Side-chain replacements in a nanobody against a polymerase beta nucleotidyltransferase domain

The target is a polymerase beta nucleotidyltransferase domain-containing protein from Bacteria candidate phyla.

Target sequence: MSKADVKKIVKKYAKNLHKSDFPFSAIYLFGSHVTGKARKWSDIDVAVISNKLKGNKEKNILRLWQLRRDIDTRIEPLGFTVREFQNDEDPMVYEIRKTGIRIM

Starting nanobody, numbered sequentially rather than by an antibody scheme: QVQLVESGGGVVQPGRSLRLSCAASGFTVRYRTMGWYRQAPGKQRELVASIFAQVSLTNYADSVKGRFTISRDNSKNTMYLQMNSLKPEDTAVYYCARIGGDLIGEPSEYNYWGQGTQVTVSS

All structures and effects described here come from computation, and none from experiment.

Introduced into the binder's CDR1, p.Tyr31Arg gives a lower predicted affinity. Tyr31 rests against the target's Leu78, Phe80, Asp90 and Met92 and hydrogen bonds to Asp90. Of these, arginine keeps only Met92, while forming a salt bridge to target Glu95. The binder's Arg30 and Arg32 also gain contacts, with target Met92 and Asp43 respectively, but apparently none of this makes up for losing a ring on a largely hydrophobic patch. The starting design remains the running best.

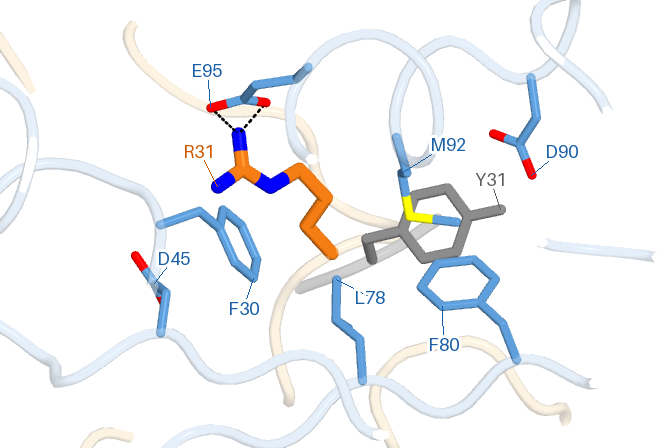
The binder's p.Tyr31Arg, with the old side chain gray, the new one orange, and target residues including Leu78, Phe80, Asp90, Met92 and Glu95 blue. Dashes in these pictures mark polar contacts in a single prediction; the text follows the consensus of the predictions, so the two can differ.

Seemingly, the predicted affinity of the CDR2 variant p.Gln54Phe is far lower than that of the running best. Gln54 lies against target Leu78 and Gly79 and hydrogen bonds to the Gly79 backbone. With phenylalanine, whose side chain cannot make that bond, the nanobody has no reliable modelled position on the target.

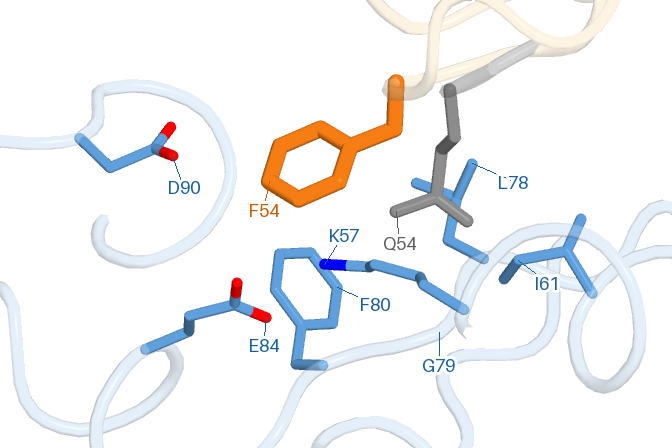
The binder's p.Gln54Phe among target residues including Ile61, Leu78, Gly79 and Phe80.

With p.Arg30Gln in CDR1, the binder is predicted to perform about like the running best. Arg30 sits near another positive charge, target Lys57, whereas glutamine makes no lasting contact. Any repulsion there seems to cost little, and the replacement is not kept.

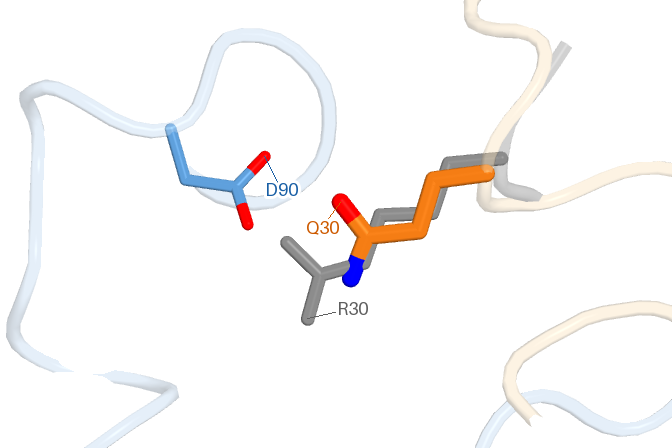
The binder's p.Arg30Gln with target Asp90.

In CDR2, p.Phe52Pro weakens predicted binding. Phe52 covers the target's helical residues Leu62 and Trp65, but proline reaches only Trp65. The binder's Tyr31 and Gln54 also lose their packing against target Asp90 and Gly79, respectively. Proline offers less hydrophobic reach, and its constrained backbone may disturb the neighboring contacts.

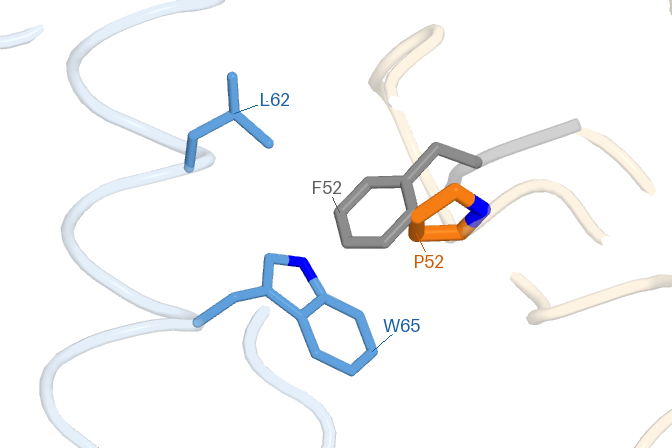
The binder's p.Phe52Pro beside target Leu62 and Trp65.

Placed in CDR1, p.Tyr31Gln leaves the computed affinity severely compromised. No trustworthy arrangement of the complex emerges, so there are no new contacts to read. Glutamine can hydrogen bond, but it presumably cannot stand in for the ring against target Leu78, Phe80 and Met92.

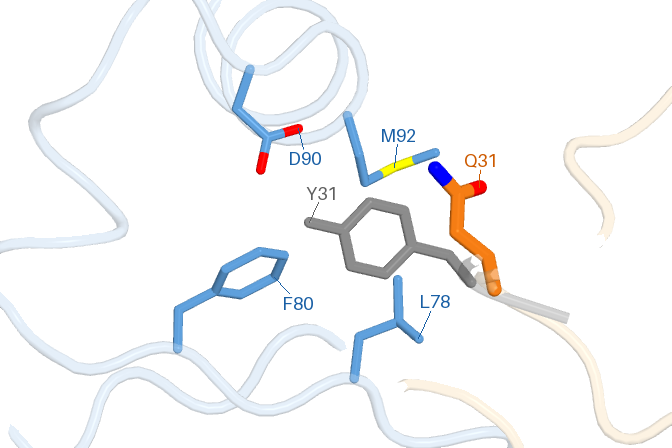
The binder's p.Tyr31Gln with target Leu78, Phe80, Asp90 and Met92.

Compared with the running best, the p.Tyr31His variant appears to have a lower modelled affinity. Histidine retains target Leu78 and Met92 but loses Phe80 and Asp90, hydrogen bond included. The smaller ring seems to do only part of tyrosine's job.

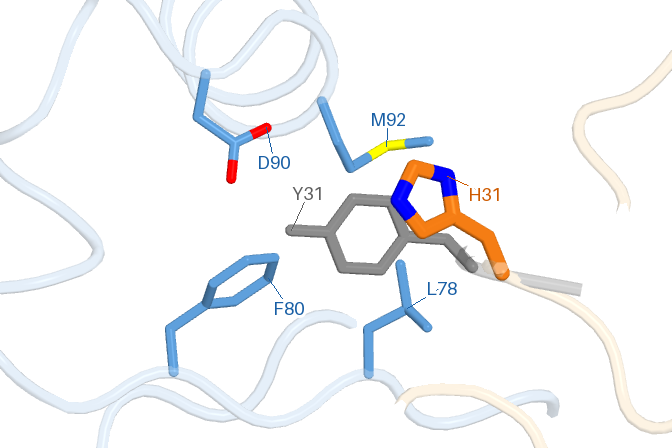
The binder's p.Tyr31His with target Leu78, Phe80, Asp90 and Met92.

Carrying p.Gln54Leu, the binder is predicted to underperform the running best by a wide margin. As with phenylalanine here, its placement becomes uncertain. Leucine is close to glutamine in size, so the likelier problem is the missing amide and its bond to the backbone of target Gly79.

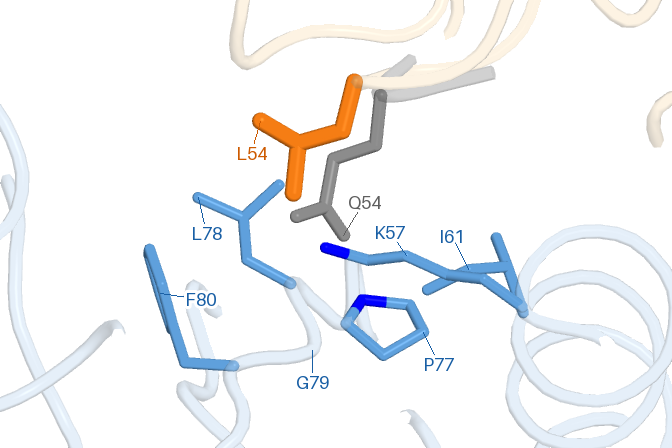
The binder's p.Gln54Leu among target residues including Ile61, Pro77, Leu78 and Gly79.

Together, p.Arg98Thr and p.Gly101Met in CDR3 weaken predicted binding. Arg98 only grazes target Asp43, and threonine has no stable partner. Gly101 brushes target Asp43, Arg68, Thr73 and Glu76, while methionine settles against Trp65 and Glu76, with a backbone hydrogen bond to the latter. Elsewhere, binder Gln54 trades packing on target Gly79 for Ile61, and binder Tyr110 gains target Arg39. However, binder Arg32 loses its salt bridge to target Glu76, and binder Phe52 loses target Leu62. The new packing may come at the expense of established contacts, though this trial cannot separate the two replacements.

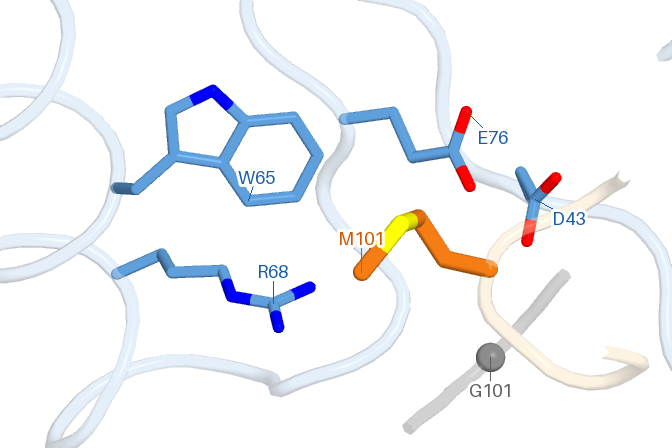
The binder's p.Gly101Met with target Asp43, Trp65, Arg68 and Glu76.

Introduced into CDR2, p.Ala53Phe gives a greatly reduced predicted affinity. Ala53 lightly touches target Ile61 and Trp65, and the phenylalanine variant cannot be placed with confidence. A light contact need not mean spare room, and the ring is probably too large here.

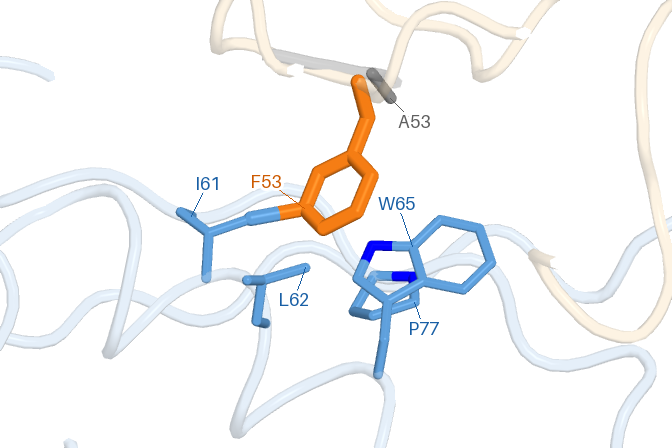
The binder's p.Ala53Phe with target Ile61, Leu62, Trp65 and Pro77.

The p.Arg98Gly variant's computed affinity is lower than that of the running best, still the starting design. The faint contact with target Asp43 disappears, the nanobody shifts, and its Tyr110 comes off target Trp41. Arg98 may help hold CDR3 in shape, which would also fit the earlier trial involving threonine here.

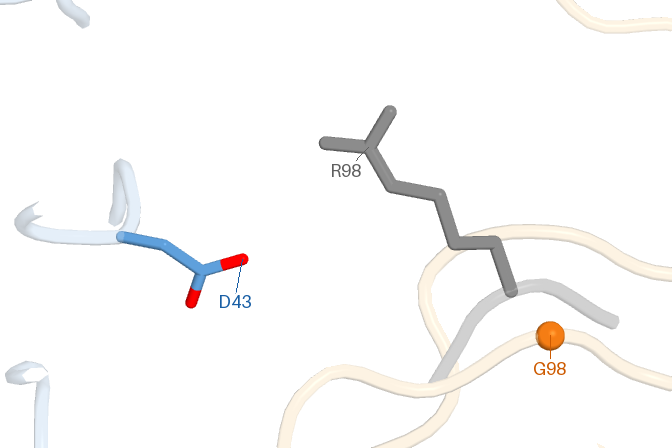
The binder's p.Arg98Gly with target Asp43.

With p.Gly100Leu in CDR3, the binder is predicted to outperform the running best. Glycine only skims target Asp43 and Glu76, whereas leucine lies against the target's loop residue Trp41. Covering that aromatic surface without displacing other contacts plausibly explains the gain. This variant becomes the running best.

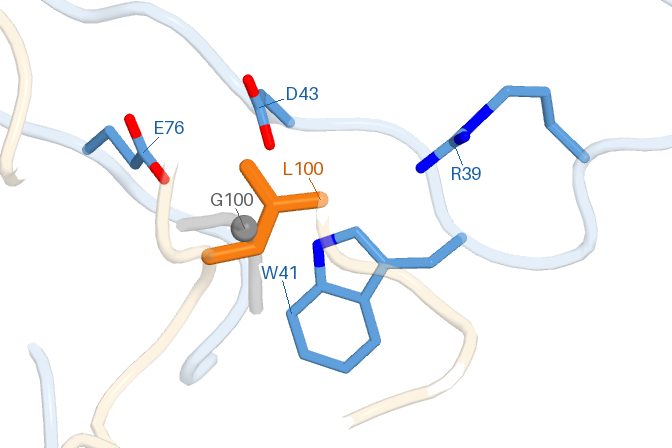
The binder's p.Gly100Leu with target Arg39, Trp41, Asp43 and Glu76.

Combining p.Tyr31Phe in CDR1 with p.Asp102Tyr in CDR3 greatly weakens predicted binding. Phenylalanine keeps target Leu78, Phe80 and Met92 but, lacking the hydroxyl, loses Asp90, which now pairs with binder Arg30. The binder's Asp102 forms salt bridges with target Arg68 and Arg69, while tyrosine there hardly reaches Arg68. Either replacement could be responsible, and neither is kept.

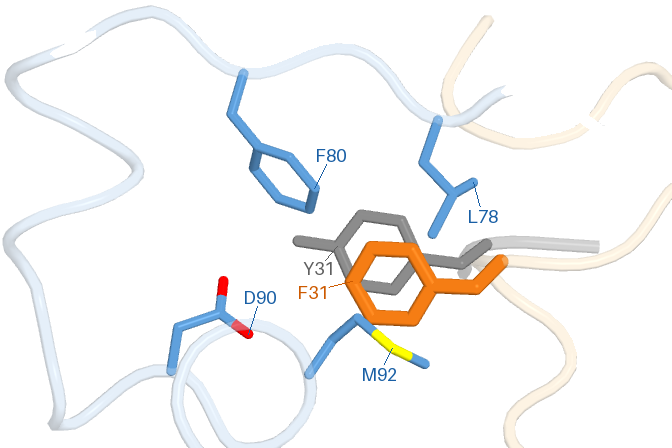
The binder's p.Tyr31Phe with target Leu78, Phe80, Asp90 and Met92.

Introduced alone, p.Asp102Thr leaves predicted affinity roughly conserved, and it is not carried forward. Threonine also gives up both salt bridges and merely brushes target Arg68, so those bridges seem dispensable. The previous drop therefore more likely reflects the binder's missing Tyr31 hydroxyl or the bulk of its Tyr102, although neither is tested alone.

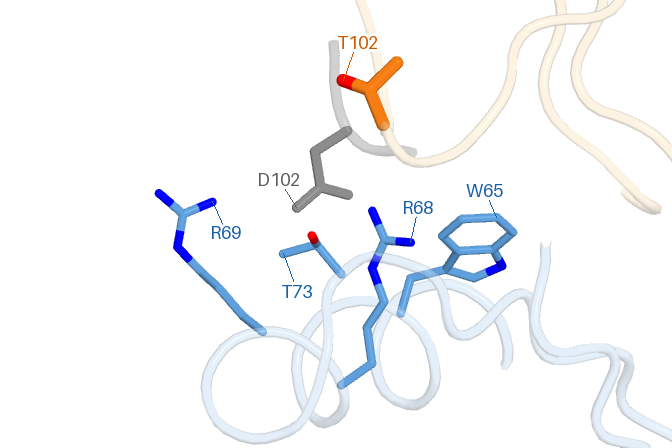
The binder's p.Asp102Thr with target Trp65, Arg68, Arg69 and Thr73.

Tried on the binder that now carries Leu100, p.Tyr31His shows a far lower modelled affinity than the running best. Histidine again holds target Leu78 and Met92 while losing Phe80 and Asp90. A new backbone hydrogen bond from binder Gly101 to target Arg68 evidently does not compensate.

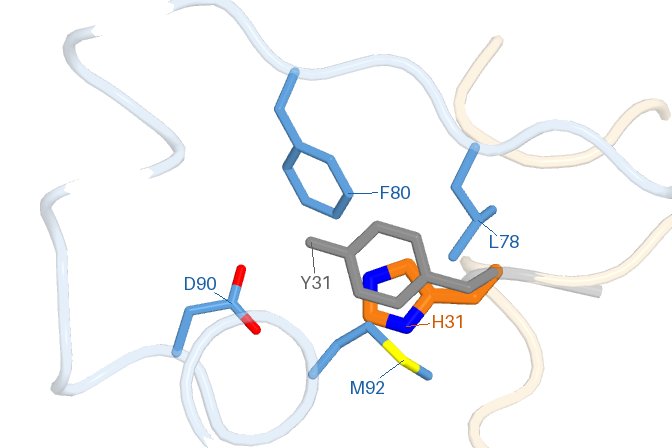
The binder's p.Tyr31His beside target Leu78, Phe80, Asp90 and Met92.

Given p.Thr28Tyr in CDR1, the binder is expected to outperform the running best. Threonine scarcely meets target Met92, whereas tyrosine rests on both Pro91 and Met92, probably extending the hydrophobic patch that binder Tyr31 occupies. Binder Arg30 also gains a salt bridge to target Asp90. Tyr28 joins Leu100 in the running best.

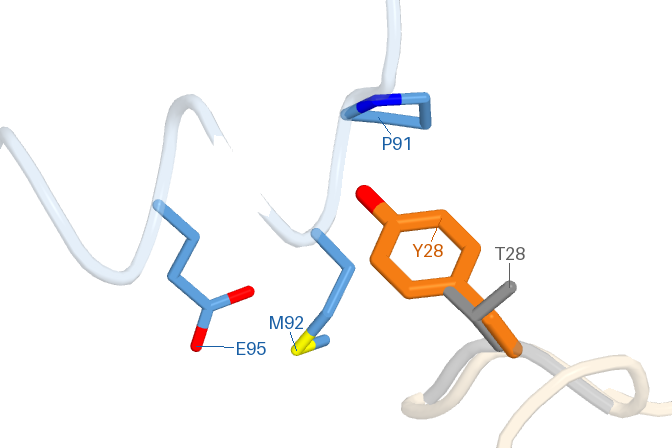
The binder's p.Thr28Tyr with target Pro91, Met92 and Glu95.

Made together in CDR2, p.Phe52Leu and p.Val55Thr strengthen predicted binding. Leucine keeps both target Leu62 and Trp65, which proline does not. Threonine, shaped like valine but bearing a hydroxyl, stays against target Glu58 and Ile61. The new bonds arise elsewhere: binder Ser56 hydrogen bonds to target Glu58 through both backbone and side chain, and the backbone of binder Gly101 switches from target Glu76 to Arg68. CDR2 may sit more favorably on the helix, but neither replacement can be credited alone. Both are kept.

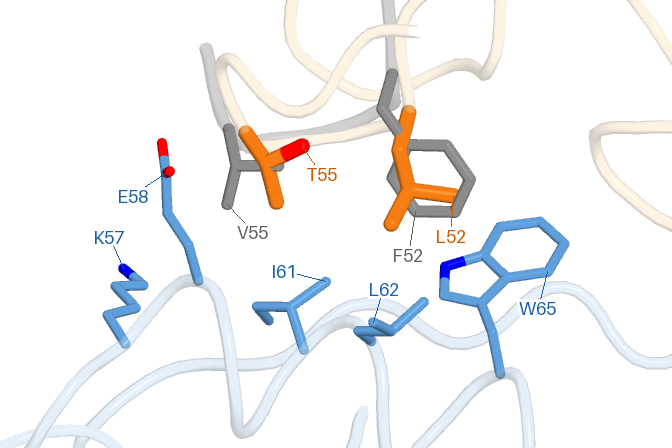
The binder's p.Phe52Leu and p.Val55Thr with target Lys57, Glu58, Ile61, Leu62 and Trp65.

The overall best design carries p.Thr28Tyr, p.Phe52Leu, p.Val55Thr and p.Gly100Leu. It is predicted to bind far better than the starting nanobody, and its interface is modelled with confidence.

Final sequence: QVQLVESGGGVVQPGRSLRLSCAASGFYVRYRTMGWYRQAPGKQRELVASILAQTSLTNYADSVKGRFTISRDNSKNTMYLQMNSLKPEDTAVYYCARILGDLIGEPSEYNYWGQGTQVTVSS

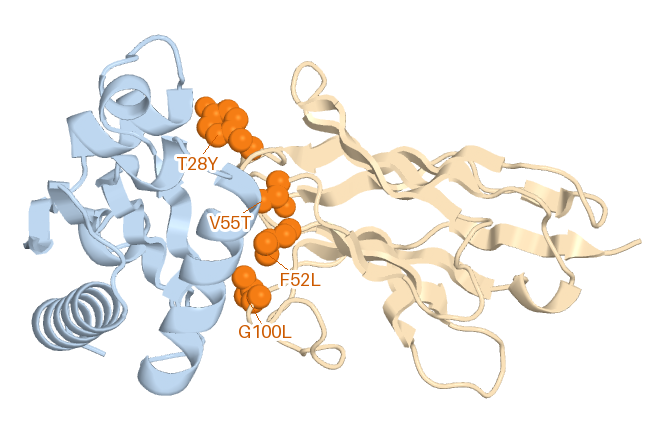
The whole final complex, with the target pale blue, the binder pale orange, and the binder's changed side chains Tyr28, Leu52, Thr55 and Leu100 as orange spheres.

Against this target, the predictions favor a binder anchored by Tyr31 and Gln54. Position 31 wants a ring for target Leu78, Phe80 and Met92, probably together with a hydroxyl for Asp90. Position 54 wants a polar side chain able to bond to the backbone of target Gly79. Every replacement tried at either position belongs to a variant with weaker predicted binding.

Around these anchors, the predictions favor added hydrophobic contact: an aromatic residue at binder position 28 for target Pro91 and Met92, and leucine at binder position 100, which first meets target Trp41 and lies against Asp43 in the final model. Along the target's helix, they favor a hydrophobic residue at binder position 52 that spans target Leu62 and Trp65, with the binder's Leu52 and Thr55 doing best as a pair. The binder's Arg32 and Arg98 look worth retaining, since the first ends up paired with target Asp43, Asp45 and Glu76, and the second with Asp43. The charges at binder positions 30 and 102 appear to matter little.

The changes to the binder that the predictions disfavor are hydrophobic replacements at 54, a bulky ring at 53, proline at 52, glycine at 98, and Thr98 combined with Met101, where new contacts arrive only as existing ones are lost.